User: The target is a Tsi6 family immunity protein from Gammaproteobacteria, and the binder is an antibody Fv, numbered sequentially along each chain.

Target: MDTAQQIEWAAKQVEALPHELSWRTSVLRQLQYCQAVLSGTEPPERLEELTMGIIAVRELEGWQPEELPSTISAVQYELQQRYLPYAAKVRLGIHRRT

Starting binder: VH: DVQLQESGPSLVKPSQTLSLTCSVTGDPFIFVLWSWIRKFPGNRLEYMGYVFYGNYIEYNPSLKSRISITRDTSKNQYYLDLNSVTTEDTATYYCANEQTGYWGQGTLVTVSA VL: DIVLTQSPATLSVTPGNSVSLSCRASQSVSHKLHWYQQKSHESPRLLIKAASLRESGIPSRFSGSGSGTDFTLSINSVETEDFGMYFCQQGYGDHSTFGGGTKLEIK

In silico complex, binder last:
């Protein structure tokens, strides 16, 4: 799946989760923002503020499907690599020396 | 597959800093919690803390004042620094990937004068 | 800290018989309770994740059940390679904790 497909798939999975989970709405909003950045309708500056990766890894372990936390994290990582300036990547500890 | 290997000194003097490296080989998963756990004499396990990509870090509160966990993704290495050690810090130290259940072999560190 | 109390501390069993190991949490951990096996001079081995999800490569004789505060690891028809230490771990709290362990030994 490409990144756009991963966002759509992940949003569908998160929407199916119980609505009382306090982090559910936050993860959905972050995925929607990622989709908007990818389509060019939102600027990428807030990609540095994403928390959906750590939320997914901590909160979704043991839930189905097992790929959901890694998919959410991969979307965050891919967009941060693609769109953030080097200085922001350094602050996040995700910079590559190329 | 993924393999984890702890390395560092086996003997550290009291008041010094214990520094360990976890080297990861194979095709490491970036999107998992990288943890340090120690096992004391008497088989008691203690979770020390983790680091996640994007510099998300969480420490056991009992260690918070003297522990540091860091990573160098370009080297596939994760580090533990434990300051101001005492003999009570003598343990076997493990690095682990919690989501996949991969653990290193463990390294015994003795704190003795 | 969330305290995990494992019982019994030692469990003696004849190979071929079945056993159940208990882990009780001081407060609810939902389903975020994991089971490990550790044999002498080996690293812990993850058996069961999230109370009941058996890890890849773990024999079907191992199963986990429970939620909230009461959890059970069951071993049907214990084999000689199953002897060793068993630990539970919770991943619900701000930081993870382990139980004190149960030693499974030959009767």
């Amino acid at each position: 799946m490409d990144t756009a497909q991963q966002i759509e798939w992940a949003a569908k999975q998160v929407e199916a989760l119980p609505h009382e989970l306090s982090w559910r709405t936050s993860v959905l909003r972050q995925l929607q923002y990622c989709q908007a950045v990818l389509s060019g309708t939102e600027p990428p500056e807030r990609l540095e503020e994403l928390t959906m990766g750590i939320i997914a890894v901590r909160e979704l372990e043991g839930w189905q499907p097992e790929e959901l936390p890694s998919t959410i994290s991969a979307v965050q990582y891919e967009l941060q690599q693609r769109y953030l300036p080097y200085a922001a990547k350094v602050r996040l500890g995700i910079h590559r020396r190329t | 597959d993924v393999q984890l290997q702890e390395s560092g000194p086996s003997l550290v003097k009291p008041s010094q800093t214990l520094s360990l490296t976890c080297s990861v080989t194979g095709d490491p998963f970036i999107f998992v919690l990288w943890s340090w756990i120690r096992k004391f004499p008497g088989n008691r396990l203690e979770y020390m803390g983790y680091v996640f990509y994007g510099n998300y870090i969480e420490y056991n509160p009992s260690l918070k004042s003297r522990i540091s966990i860091t990573r160098d993704t370009s080297k596939n290495q994760y580090y533990l620094d434990l300051n101001s050690v005492t003999t009570e810090d003598t343990a076997t130290y493990y690095c682990a990937n919690e989501q996949t259940g991969y653990w290193g072999q463990g390294t015994l560190v003795t704190v003795s004068a | 800290d969330i305290v995990l109390t494992q019982s019994p501390a030692t469990l003696s069993v004849t190979p071929g018989n079945s056993v159940s190991l208990s882990c009780r949490a001081s407060q609810s951990v939902s389903h975020k309770l994991h089971w490990y096996q550790q044999k002498s001079h080996e690293s812990p081995r993850l058996l069961i994740k999230a109370a009941s999800l058996r890890e890849s490569g773990i024999p079907s004789r191992f199963s986990g059940s429970g939620s909230g505060t009461d959890f059970t690891l069951s071993i049907n028809s214990v084999e000689t390679e199953d002897f060793g230490m068993y630990f539970c771990q919770q991943g619900y709290g701000d930081h993870s904790t382990f139980g004190g362990g149960t030693k499974l030994e030959i009767k």

What does the site look like?

Reply: It spans helices and adjoining loops. I label binder residues heavy or light; unlabelled ones are the target's. The heavy chain covers I54, V57 and Y77 and reaches the loop around G93, while the light chain meets E59, E61 and G62. Nothing here has been made or tested, so all structures and binding effects are predictions.

User: What does light L53Q do in CDR-L2?

Reply: Predicted binding is about the same. Leucine rests against G62, and glutamine keeps that contact while hydrogen-bonding to its backbone. The extra bond brings no evident benefit, so the parent, meaning the best design so far, stays.

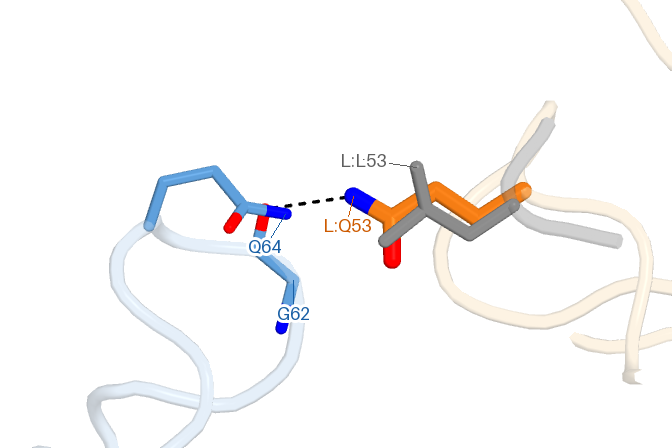
Light L53Q near G62 and Q64, with the old side chain gray, the new one orange and target residues blue. These views use one predicted model apiece and draw its polar contacts as dashes; the text follows the consensus of the predictions, so the two can differ.

User: And heavy E98L, in CDR-H3?

Reply: This mutant is predicted to bind more tightly and becomes the parent. Neither side chain holds a lasting contact with the target, and light K49 loses its contact with E61. The contacts don't explain the gain, though removing a negative charge might suit a site with several glutamates.

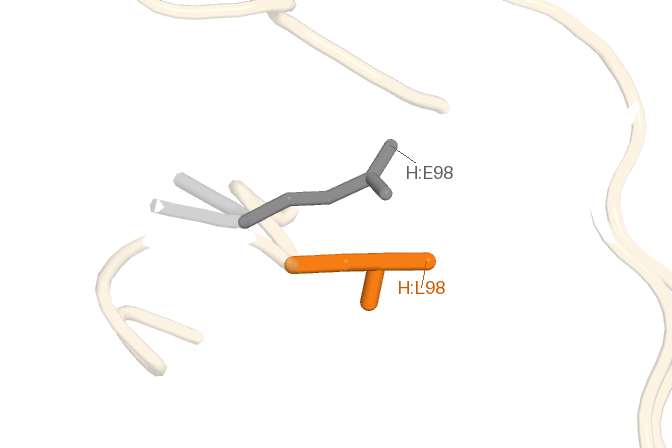
Heavy E98L, with no target residue near enough to draw.

User: What about heavy L33N, heavy F52Y and light K32L together?

Reply: They are predicted to bind far more weakly, with no reliable placement on the target. In the parent, heavy L33 covers V57, heavy F52 lies across G53, I54 and V57, and light K32 forms a salt bridge with E59. Losing hydrophobic cover or the charge pair could matter, but no edit is isolated.

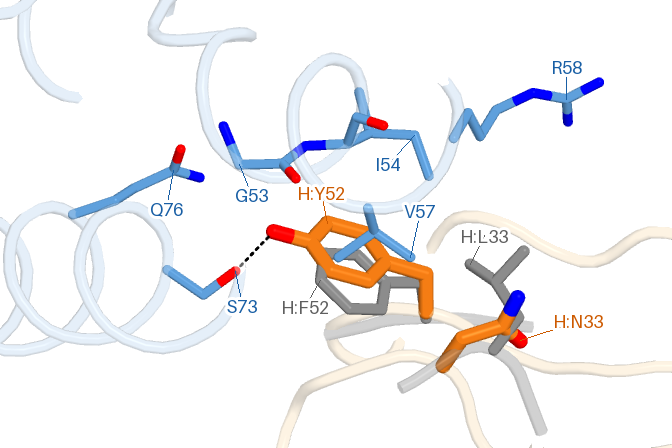
Heavy F52Y and heavy L33N, with G53, I54, V57 and S73.

User: How does heavy Y56R fare in CDR-H2?

Reply: The prediction is essentially unchanged, so the parent stays. Tyrosine touches T51 and I54 and hydrogen-bonds to the L50 backbone. Arginine keeps only the I54 contact, presumably through its long hydrocarbon stem. New contacts from heavy I30 to Y77 and heavy Y53 to Q80 may compensate.

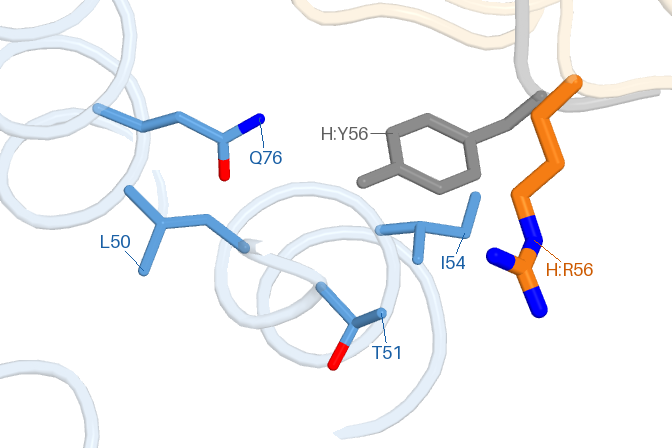
Heavy Y56R beside L50, T51 and I54.

User: Does heavy Y50F make a difference?

Reply: It is predicted to bind about as tightly as the parent and is not kept. Both rings sit against I54, which suggests the hydroxyl is dispensable.

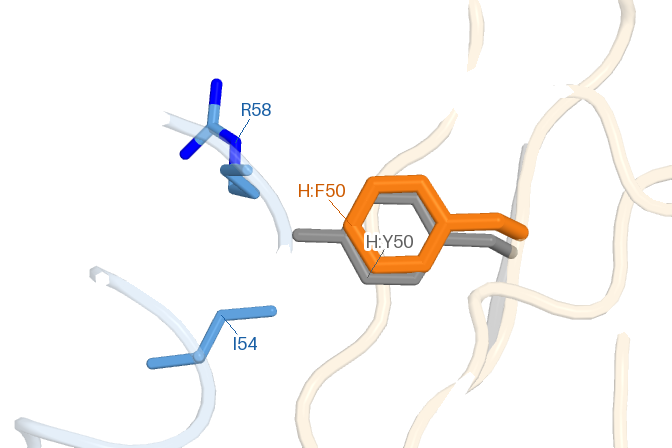
Heavy Y50F with I54 and R58.

User: Suppose heavy F31V, heavy Y50M and light D94E come together.

Reply: That mutant is predicted to bind far more weakly. Heavy F31 spans S73, A74 and Y77, a contact the short valine loses, and heavy M50 only grazes I54 and R58. Light E94 gains a backbone hydrogen bond with R58, but CDR-H2 loses its bonds to L50 and L92. Reduced packing is a plausible cause, though the edits can't be separated.

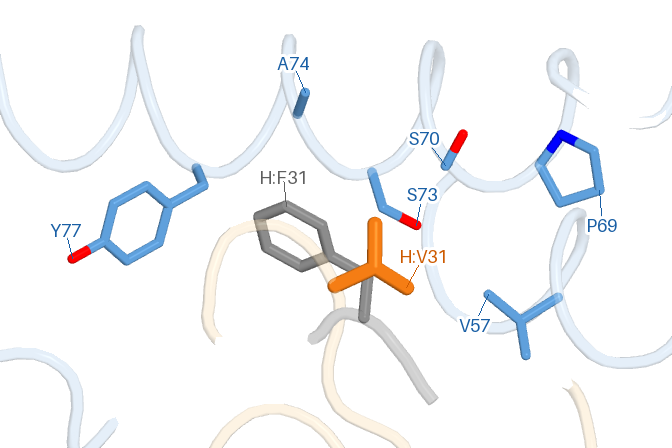
Heavy F31V near S73, A74 and Y77.

User: What happens with heavy F52Y, heavy G54R and heavy Y56I?

Reply: The combination is predicted to bind more weakly. Heavy Y52 reaches G53 and I54 but not V57, and heavy I56 retains only I54. Heavy G54 makes a backbone hydrogen bond with L92, whereas arginine merely brushes that loop, and the bonds from heavy N55 to L92 and heavy R71 to G93 disappear too. A bulky replacement for glycine may unsettle this region, despite new bonds from heavy Y53 to Q76 and Q80.

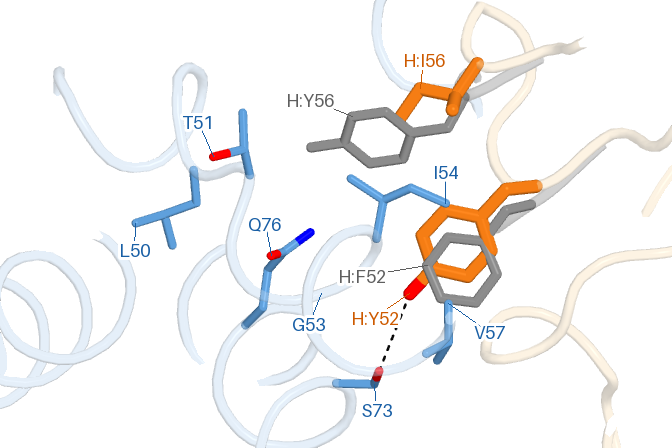
Heavy F52Y and heavy Y56I, with T51, G53, I54 and V57.

User: And heavy Y53M, in the same loop?

Reply: With methionine, the binder is predicted to bind more tightly, and this becomes the parent. By now the tyrosine only skims I94, while methionine settles against S73 and Q76. Its flexible side chain may fit the helix surface better, apparently outweighing the lost backbone bonds to R91 and L92.

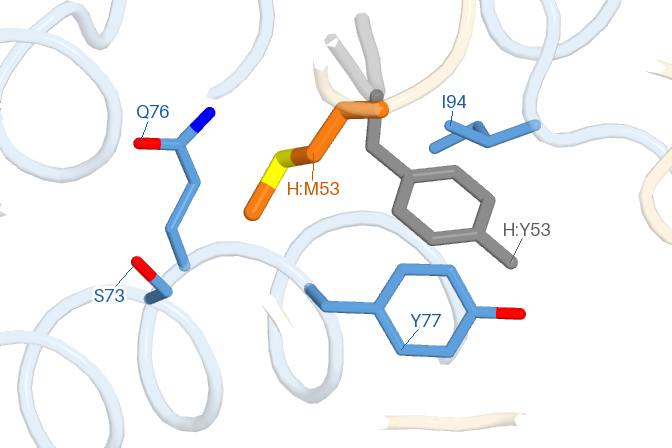
Heavy Y53M among S73, Q76, Y77 and I94.

User: What does light H31F do in CDR-L1?

Reply: Predicted binding hardly moves, and the parent stands. Histidine hydrogen-bonds to the E61 backbone and touches W63. Phenylalanine's ring cannot donate that bond and finds no stable contact, so those interactions seem to contribute little.

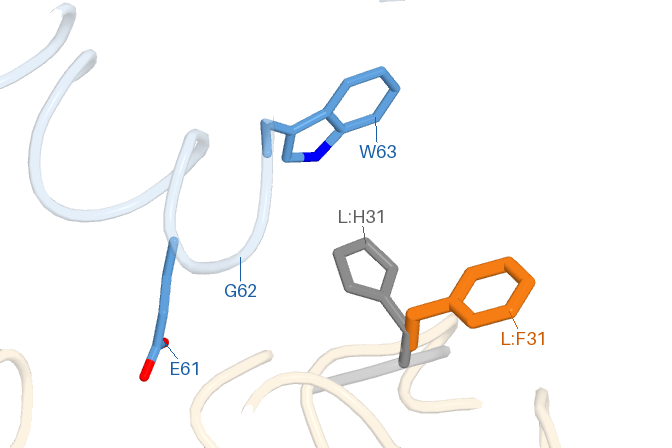
Light H31F with E61, G62 and W63.

User: How about heavy F52Q?

Reply: This single edit is predicted to make the binder bind far more weakly, leaving its position uncertain. Phenylalanine covers G53, I54 and V57, where glycine's lack of a side chain leaves room for a flat ring. A flexible, polar glutamine probably cannot replace that hydrophobic fit.

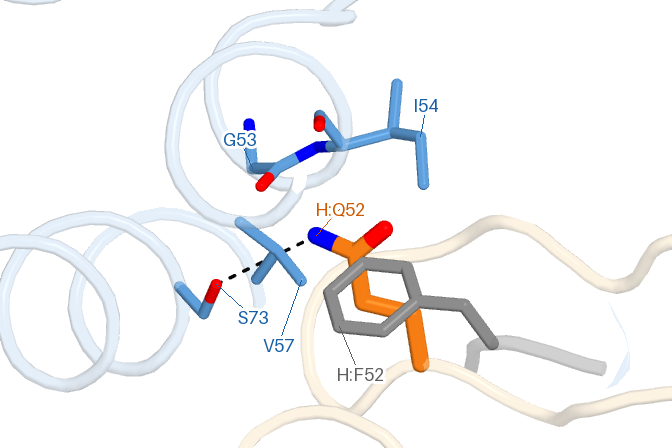
Heavy F52Q facing G53, I54 and V57.

User: What comes of heavy F31M, light L53S and light D94Y?

Reply: Together they are predicted to bind much like the parent, which stays. Heavy M31 keeps S73 and Y77 and exchanges A74 for Q76. Light S53 hydrogen-bonds to E66, where leucine only grazed G62 and Q64, and light Y94 skims R58 as aspartate did. Heavy F29 and heavy I30 gain helix contacts while heavy M53 loses its own, so the changes may cancel.

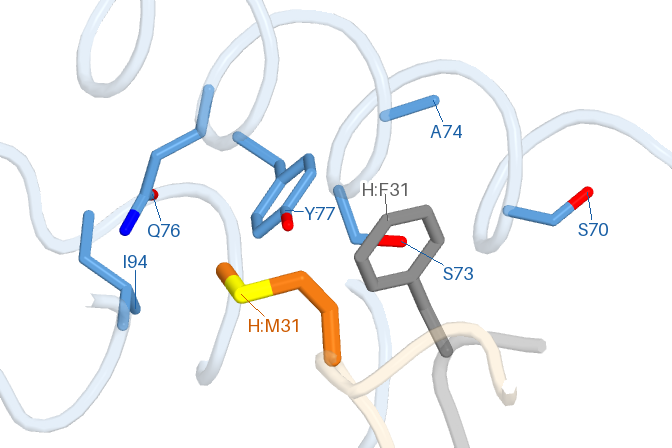
Heavy F31M beside S73, A74, Q76 and Y77.

User: And light D94N, in CDR-L3?

Reply: No real change in binding is predicted, and the edit is dropped. Both side chains only brush R58, although light K32 gains packing against E59. The negative charge appears to do little in this parent.

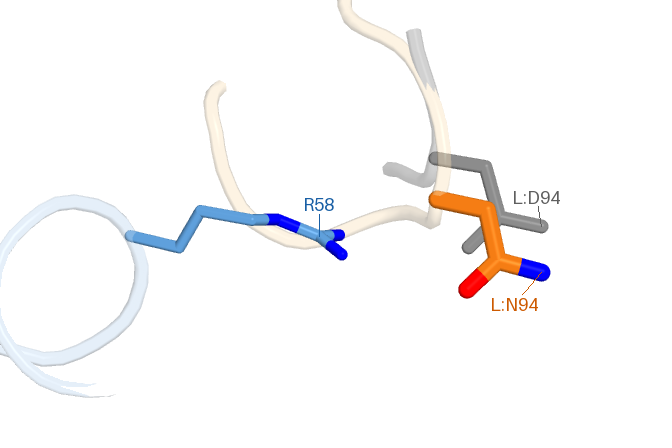
Light D94N near R58.

User: What about heavy F52Y with light G91F and light S96R?

Reply: The mutant is predicted to bind more tightly, and all three edits carry forward. Heavy Y52 preserves the ring's contacts with G53, I54 and V57 and adds a hydrogen bond to S73. Light F91 presses against E61, which glycine scarcely reached, and light R96 forms a salt bridge with E61, where serine had no lasting contact. Heavy Q99 also meets E61, and heavy M53 shifts from Q76 toward Y77 and I94.

Surrounding the glutamate while pairing its charge plausibly helps, despite lost bonds to the L50 and R58 backbones, but no edit can take sole credit. The gain also suggests that the earlier losses involving heavy F52Y depended on its companion edits.

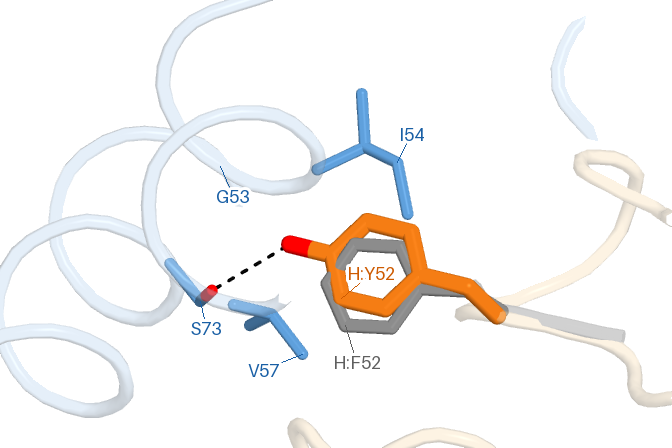
Heavy F52Y with G53, I54, V57 and S73.

User: How do heavy F29Y, heavy Y52E and light F91W fare?

Reply: They are predicted to bind far more weakly, with no dependable binding arrangement. Heavy F29 has no persistent contact in the parent, while light F91 lies against E61. Replacing the heavy Y52 ring with a charge at the hydrophobic patch is the likeliest problem, given the glutamine result, though tryptophan might also crowd E61.

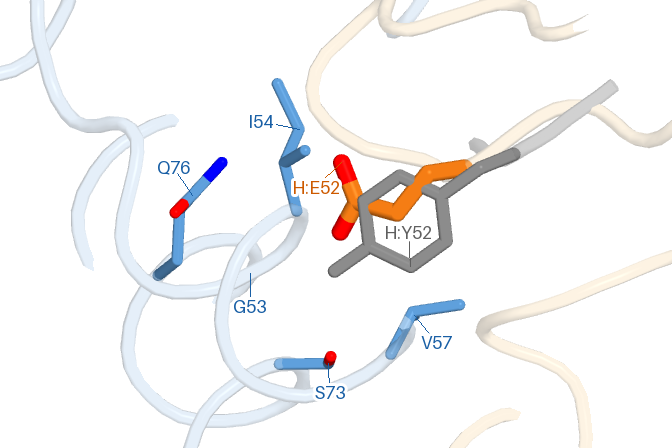
Heavy Y52E opposite G53, I54, V57 and S73.

User: And heavy Y50V, heavy Y56K and light F91I?

Reply: This mutant is predicted to bind far more weakly than the parent, and its placement is unresolved. It removes the heavy tyrosines flanking I54 and the light ring against E61. Arginine was tolerated at heavy 56, so positive charge there is an unconvincing explanation; the combined loss of aromatic packing seems likelier.

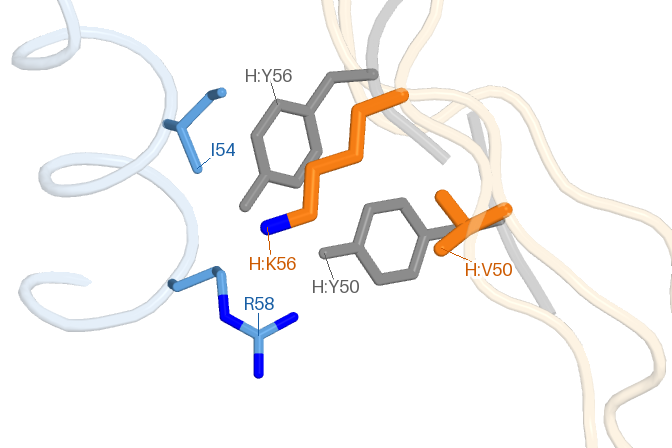
Heavy Y56K and heavy Y50V near I54 and R58.

User: What do heavy G54A, light F91M and light D94S do?

Reply: Their mutant is predicted to bind more weakly and is not kept. Light M91 still touches E61, but light S94 gives up the salt bridge that aspartate makes with R58 in this parent. Heavy G54 grazes L92, G93 and I94, alanine only G93, and heavy M53 loses I94. The lost charge pair or altered loop fit could be responsible.

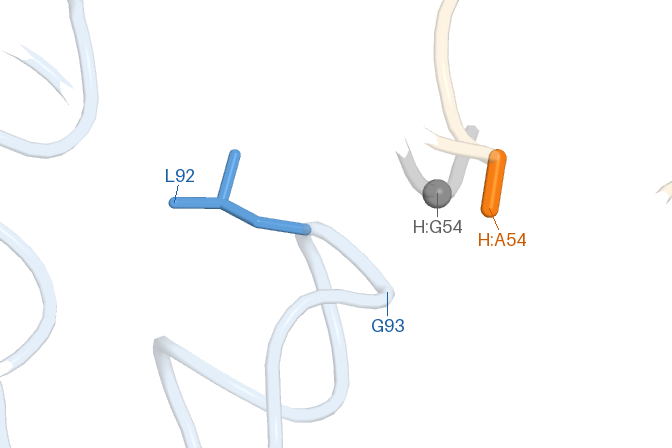
Heavy G54A next to L92 and G93.

User: Which design comes out best overall?

Reply: It carries heavy F52Y, heavy Y53M, heavy E98L, light G91F and light S96R. It is predicted to bind far more tightly than the start, with a confidently modelled interface.

Final binder: VH: DVQLQESGPSLVKPSQTLSLTCSVTGDPFIFVLWSWIRKFPGNRLEYMGYVYMGNYIEYNPSLKSRISITRDTSKNQYYLDLNSVTTEDTATYYCANLQTGYWGQGTLVTVSA VL: DIVLTQSPATLSVTPGNSVSLSCRASQSVSHKLHWYQQKSHESPRLLIKAASLRESGIPSRFSGSGSGTDFTLSINSVETEDFGMYFCQQFYGDHRTFGGGTKLEIK

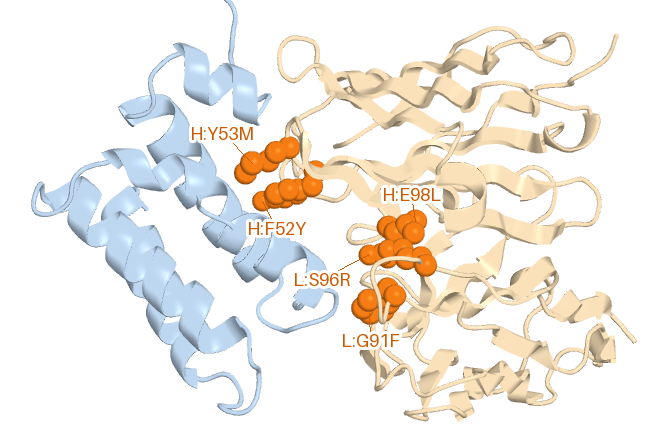
The whole final complex, with the target pale blue, the binder pale orange and side chains that differ from the start as orange spheres.

User: So what does this target want from a binder?

Reply: The predictions favor an aromatic ring at heavy 52 over G53, I54 and V57, supported by heavy L33 and a ring at heavy 50. Along the helix bearing S73 and Y77, they favor methionine at heavy 53 and a sizeable hydrophobic residue at heavy 31. Leucine is preferred to glutamate at heavy 98, for reasons the contacts leave unclear.

On the charged side, the favored design pairs light R96 with E61, backed by light F91, along with light K32 with E59 and light D94 with R58. Light 31 and light 53 appear more forgiving.

Avoid glutamine or glutamate in place of the heavy 52 ring, and avoid stripping several aromatic contacts at once. Keeping glycine at heavy 54 also looks prudent, although its replacements appear only alongside other edits.